Substitutions in a minibinder against a Rieske domain protein

The target is a Rieske domain-containing protein from unclassified Chloroflexota: MTLTSGFATGLRPDQVQPGSVQVVTVDGRSLCIGLTEDGEWGAIDNVCTHDGGVLGTGELDGNAVECPRHGARFDLFSGRVLALPAVRPVRAYPARVEGEQLVVELP

The starting binder has 81 residues: GRKFTIEELERRLEEAVKYPLGFDAEDVETLIEIGERFAEKLKRDRERAYEILERYLRVLLEEHPDEEARRRVRRYLERRR

Co-folded model of the target and the binder:
Amino acid sequence: MTLTSGFATGLRPDQVQPGSVQVVTVDGRSLCIGLTEDGEWGAIDNVCTHDGGVLGTGELDGNAVECPRHGARFDLFSGRVLALPAVRPVRAYPARVEGEQLVVELP
Amino acid sequence: GRKFTIEELERRLEEAVKYPLGFDAEDVETLIEIGERFAEKLKRDRERAYEILERYLRVLLEEHPDEEARRRVRRYLERRR
């Protein structure tokens, strides 16, 4: 049986601005965690596949996380590439609210 | 927000084709898909945008070291004729 583990992120839902991303370290992994204006949480690897830019320091436009270096975009929920110059996806992780905390599922 | 312009498409394509971190044949397919999606958003400039995409794909055809990657670019360009 393959299991994932839910890890508390330290983020409370009411403390995060909708339409933003941020860098969060969860269980030793650097993640880009975002909250869309529609209230949906997503978590992806924090490293842009184009050139190593830090995604959590970028911007969120709808579902699109934009890397601050050259503007590559990734889907906050699937990790797929949405805009050049990146062409390879990042890994995405399920994220949800449990109790009063945002929790991400890591392998 | 980001604006969709011919200049922005060209800048992004130039960065993409510089071969940063191992650009393979499957990456060609993704580059084409995303490039076409960008071009479709440029309405009045759509045909010019496709010309720019094809120009940068020809850079890959001429300079990419992987034969399969070059073959995929060639196949796409032949379909566009």

The site on the target is mostly loops, including Cys48 to Gly52, His70 and a largely nonpolar stretch from Val81 to Val87 followed by Arg88, along with strand residues Gly71 to Arg73. All structures and outcomes here are computed predictions, untested by experiment. Each variant is compared with the parent sequence, meaning the best design up to that point.

1. What happens on changing binder alanine 16 to phenylalanine? The modelled interaction gets much weaker, so alanine stays. Ala16, in the first helix, rests against target Pro85, and with phenylalanine the binder can no longer be placed reliably. There is probably too little room for an aromatic ring where a methyl group sat.

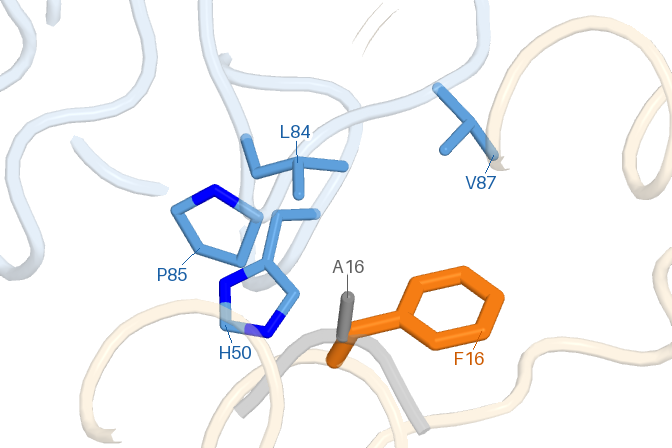
Alanine 16 to phenylalanine, with the old side chain in gray, the new one in orange and target His50, Leu84, Pro85 and Val87 in blue. The close-ups each come from a single predicted structure, whose polar contacts are dashed; the discussion ignores those that don't recur across predictions.

2. How does arginine 12 to tyrosine fare in the same helix? It is predicted to be very harmful and is dropped. Arg12 lies against target Gly71 and Leu84 and hydrogen bonds to the backbone of both, whereas the variant has no dependable binding position. A rigid phenol presumably cannot reproduce arginine's reach and multiple hydrogen bond donors.

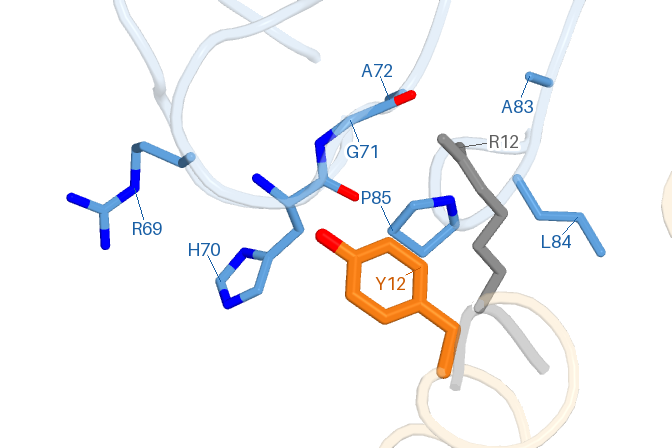
Arginine 12 to tyrosine, overlaid on the parent's pose, near target His70, Gly71 and Leu84.

3. What about isoleucine 34 to threonine, in the second helix? The variant is inferior by the score and is set aside. Ile34 meets target Val81, Ala83 and Leu84, but with threonine the docking becomes uncertain. A smaller, polar side chain likely covers this greasy patch poorly.

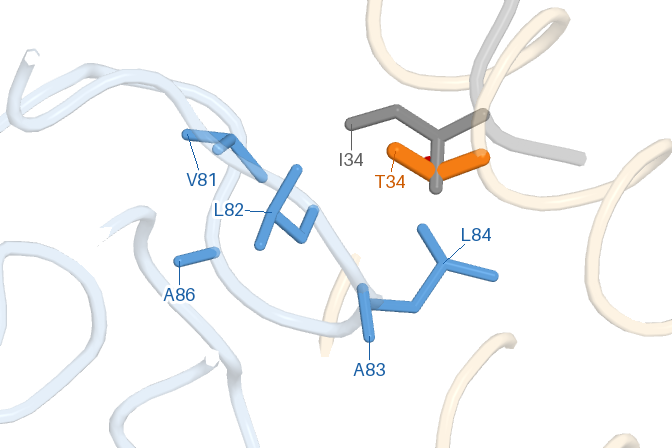
Isoleucine 34 to threonine beside target Val81, Ala83 and Leu84.

4. Does changing leucine 13 to glutamate matter? It is predicted to diminish binding sharply, and leucine is kept. Leu13 reaches from the first helix to target Leu84, while the variant yields no trustworthy arrangement of the two proteins. The likely cost is putting a charge against a hydrocarbon side chain.

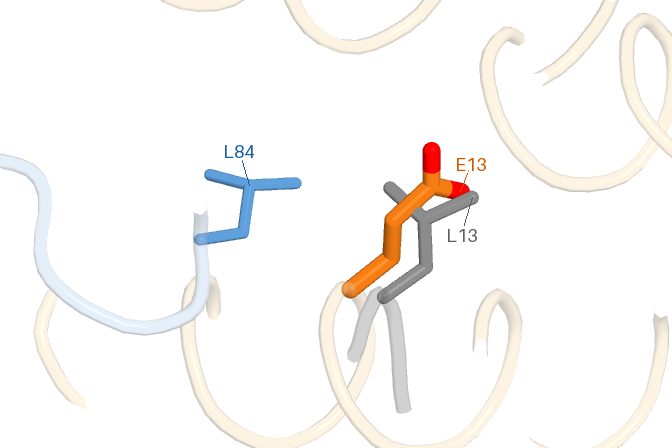
Leucine 13 to glutamate beside target Leu84.

5. What is the effect of glutamate 15 to glutamine, also in the first helix? The modelled interaction becomes far weaker, so the parent sequence stands. Glu15 touches target His70 and Pro85, and with glutamine the binder's placement is unclear. Since the two side chains are similar in size, the negative charge may matter, although Glu15 shows no salt bridge to the target that would explain it.

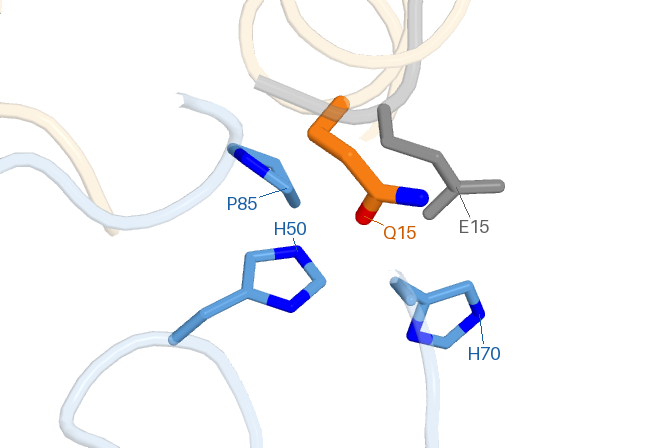
Glutamate 15 to glutamine, overlaid on the parent's pose, with target His50, His70 and Pro85.

6. How does arginine 12 to valine compare? It is far inferior by the score, and arginine remains. No reliable complex emerges, and valine's short, nonpolar side chain cannot supply the hydrogen bonds to target Gly71 and Leu84. Together with tyrosine, this suggests a need for a long, flexible donor.

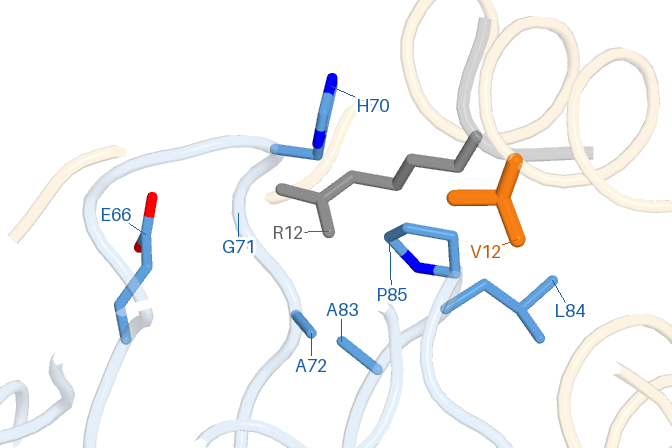
Arginine 12 to valine, overlaid on the parent's pose, near target Gly71, Ala83 and Leu84.

7. What comes of proline 20 to alanine, in the loop after the first helix? The substitution is predicted to be harmless but no help, and is not adopted. Position 20 loses touch with target His50, binder Gly22 loses its hydrogen bond to target Arg88, and binder Asp27 leaves target Val87. New hydrogen bonds, from binder Glu15 to His50 and from binder Arg37 to the backbone of target Val81, may compensate.

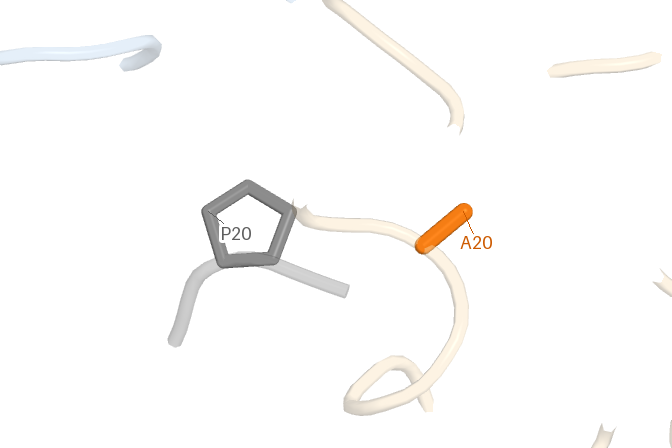
Proline 20 to alanine, with the parent overlaid on the new pose and no target residue near enough to draw.

8. What does isoleucine 34 to leucine do? It is predicted to boost binding, and the variant becomes the parent sequence. Leu34 still meets target Val81 and Leu84 but not Ala83, and binder Arg12 stops leaning on target Gly71. These contacts do not explain the gain. Leucine branches farther from the backbone than isoleucine or threonine, which may suit both the helix and the nonpolar patch.

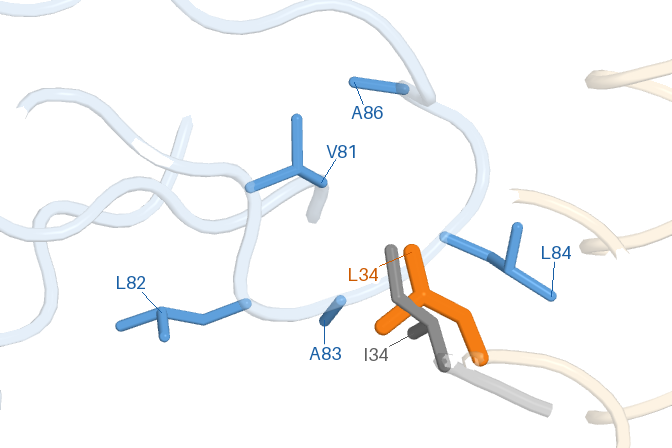
Isoleucine 34 to leucine beside target Val81, Ala83 and Leu84.

9. With Leu34 in place, how does arginine 12 to tyrosine turn out? Again the modelled interaction gets much weaker, and the substitution is discarded. In the parent sequence Arg12 still bonds to the backbone of target Gly71 and Leu84, while the tyrosine variant cannot be positioned with confidence. Leucine at 34 apparently does not make those bonds dispensable.

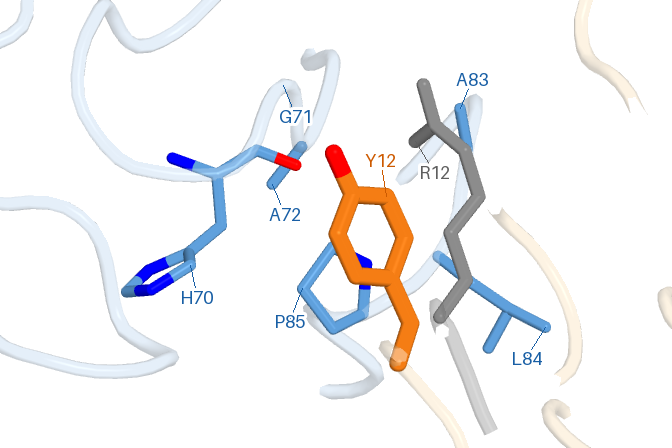
Arginine 12 to tyrosine, overlaid on the Leu34 parent's pose, near target Gly71, Leu84 and Pro85.

10. What follows from aspartate 27 to serine, in the second helix? This is predicted to be helpful and is carried forward. Asp27 touches target Val87 and forms a salt bridge with target Arg88. Serine keeps only the Val87 contact, and binder Leu34 gains one with target Leu82. Exposed salt bridges often contribute little, and a small neutral residue may sit more comfortably beside valine.

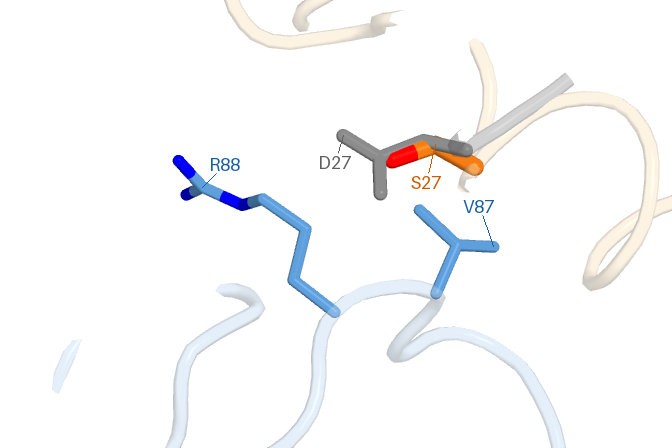
Aspartate 27 to serine beside target Val87 and Arg88.

11. Farther along that helix, what about phenylalanine 38 to glutamine? The variant is inferior by the score, so phenylalanine stays. Phe38 has no lasting contact with the target, whereas Gln38 touches target Ala83 and Leu84 and hydrogen bonds to the Leu84 backbone. Among other shifts, binder Arg2 leaves target Arg73. Phenylalanine may support the binder's own fold in a way that the added contacts cannot repay.

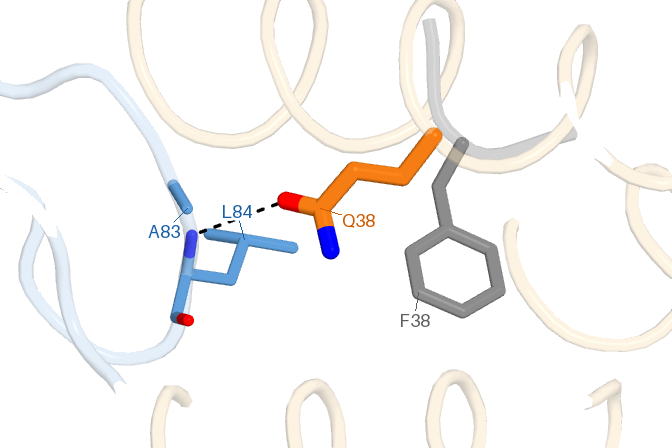
Phenylalanine 38 to glutamine beside target Ala83 and Leu84.

12. How does proline 20 to alanine behave alongside Leu34 and Ser27? Predicted binding is essentially unchanged, and proline is retained. Neither residue engages the target steadily in this setting. Binder Phe23 gains contact with target Arg88, while binder Glu15 loses a backbone hydrogen bond to target His50 and binder Leu31 parts from target Leu84, with little apparent net effect.

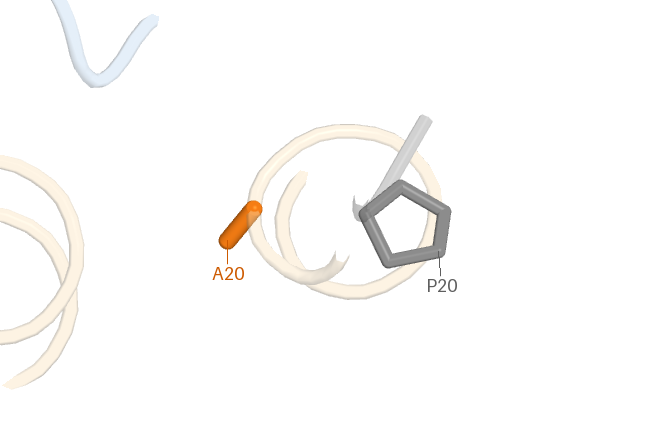
Proline 20 to alanine, with no target residue close enough to show.

13. What happens with tyrosine 19 to serine, in the same loop? The modelled interaction gets stronger, and Ser19 joins the parent sequence. Tyrosine lies against target His50, whereas serine hydrogen bonds to that residue's backbone. Binder Pro20 now touches target Asp51 and binder Leu21 meets target Thr49 and His50, though binder Leu31 loses target Leu84. Removing the bulky ring plausibly lets the two loops settle closer together.

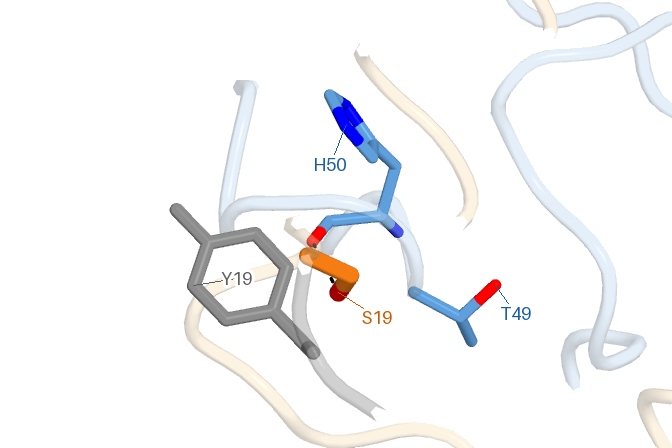
Tyrosine 19 to serine beside target Thr49 and His50.

14. What if position 34 now goes back, leucine 34 to isoleucine? The reversal is predicted to diminish binding, so leucine is kept. Both residues touch target Val81, Leu82, Ala83 and Leu84, and the variant even adds contacts from binder Thr30 to Val81 and binder Leu31 to Leu84. Leucine's advantage therefore seems to lie in its shape or helix preference.

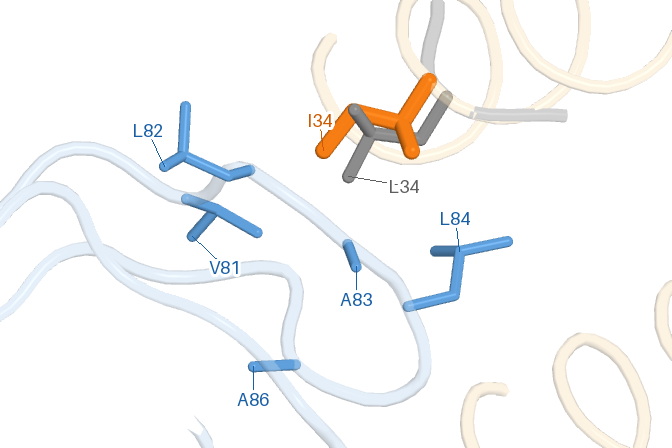
Leucine 34 to isoleucine beside target Val81, Leu82, Ala83 and Leu84.

15. With Ser19 present, how does phenylalanine 38 to glutamine fare? It is predicted to be very harmful and is rejected. Phe38 still makes no persistent target contact, yet replacing it leaves the binding position in doubt. An indirect structural role would fit both glutamine variants, but the contacts cannot establish it.

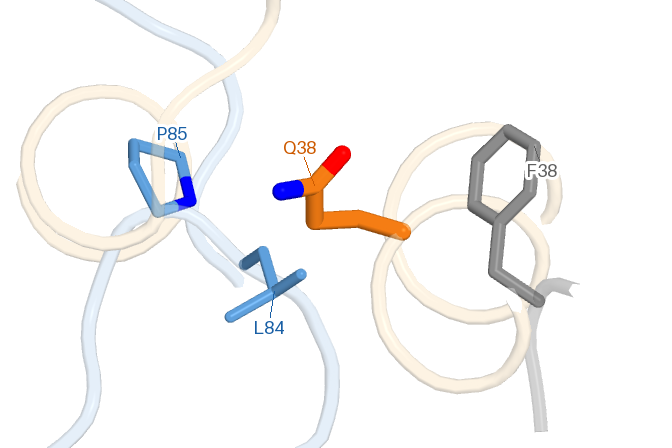
Phenylalanine 38 to glutamine, overlaid on the parent's pose, near target Leu84 and Pro85.

16. Does valine 59 to isoleucine, in the third helix, make a difference? The two designs are about level by the score, and valine stays. Neither side chain has a stable target contact, and the interface is unaltered. The binder seems to absorb the extra carbon easily.

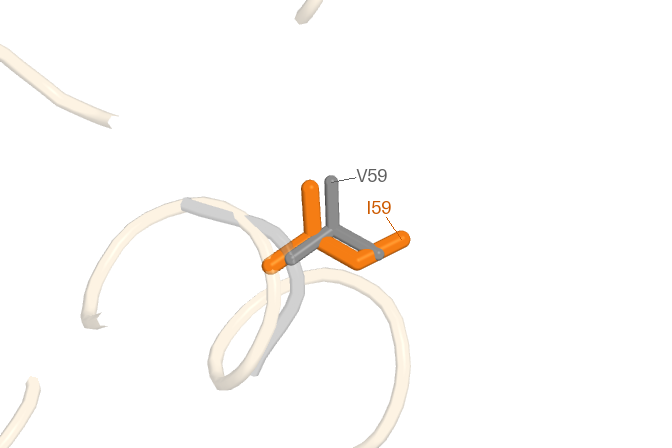
Valine 59 to isoleucine, with no target residue near enough to draw.

17. What is the result of phenylalanine 23 to serine, in the loop before the second helix? The modelled interaction gets weaker, so Phe23 is retained. Its ring rests on target Val87, a contact that serine does not keep. Binder Pro20 also loses target Asp51, and binder Leu21 loses target His50 and Asp51, suggesting that the ring helps hold the whole loop in place.

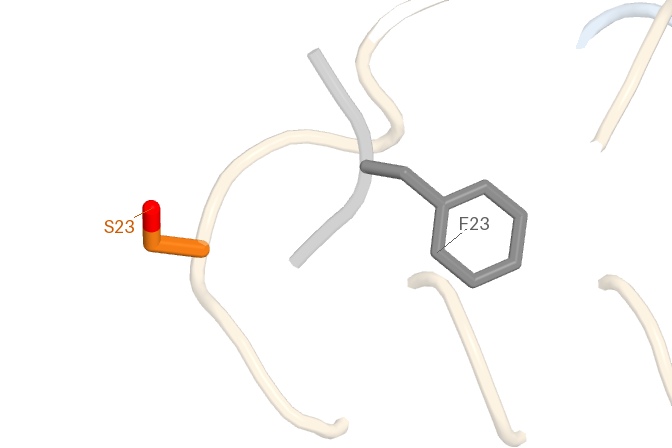
Phenylalanine 23 to serine, with the parent overlaid on the new pose and no target residue close enough to show.

The best design combines tyrosine 19 to serine, aspartate 27 to serine and isoleucine 34 to leucine. It is far superior to the start by the score, and its interface is predicted with confidence.

Its sequence is: GRKFTIEELERRLEEAVKSPLGFDAESVETLIELGERFAEKLKRDRERAYEILERYLRVLLEEHPDEEARRRVRRYLERRR

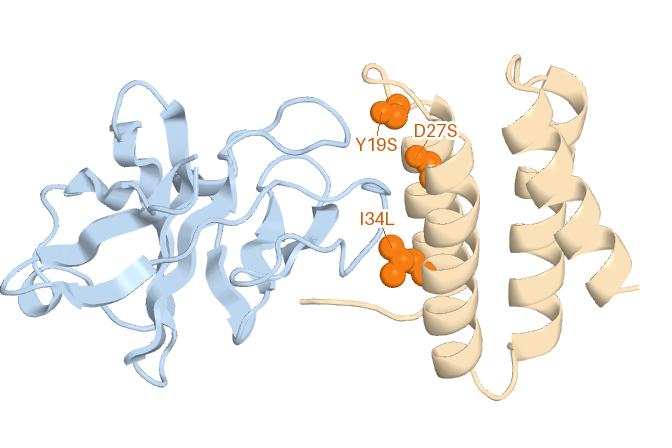
The whole final complex, with the target in pale blue, the binder in pale orange and side chains that differ from the start as orange spheres.

Against this target, the predictions favor nonpolar cover for the stretch from Val81 to Val87. On the binder, that means Leu13 against target Leu84, a small Ala16 against target Pro85, the Phe23 ring against target Val87, and leucine at 34 across target Val81 to Leu84. They also favor hydrogen bonds to the target's backbone, from the long Arg12 to Gly71 and Leu84 and from the compact Ser19 to His50. Glutamate is preferred to glutamine at binder position 15, and neutral serine to aspartate at 27, even at the price of a salt bridge.

Alanine at binder position 20 and isoleucine at 59 appear neutral. The predictions argue against tyrosine or valine at 12, a negative charge at 13, a bulky ring at 16 or 19, serine at 23, beta-branched residues at 34, and glutamine in place of Phe38, even where it adds contacts with the target.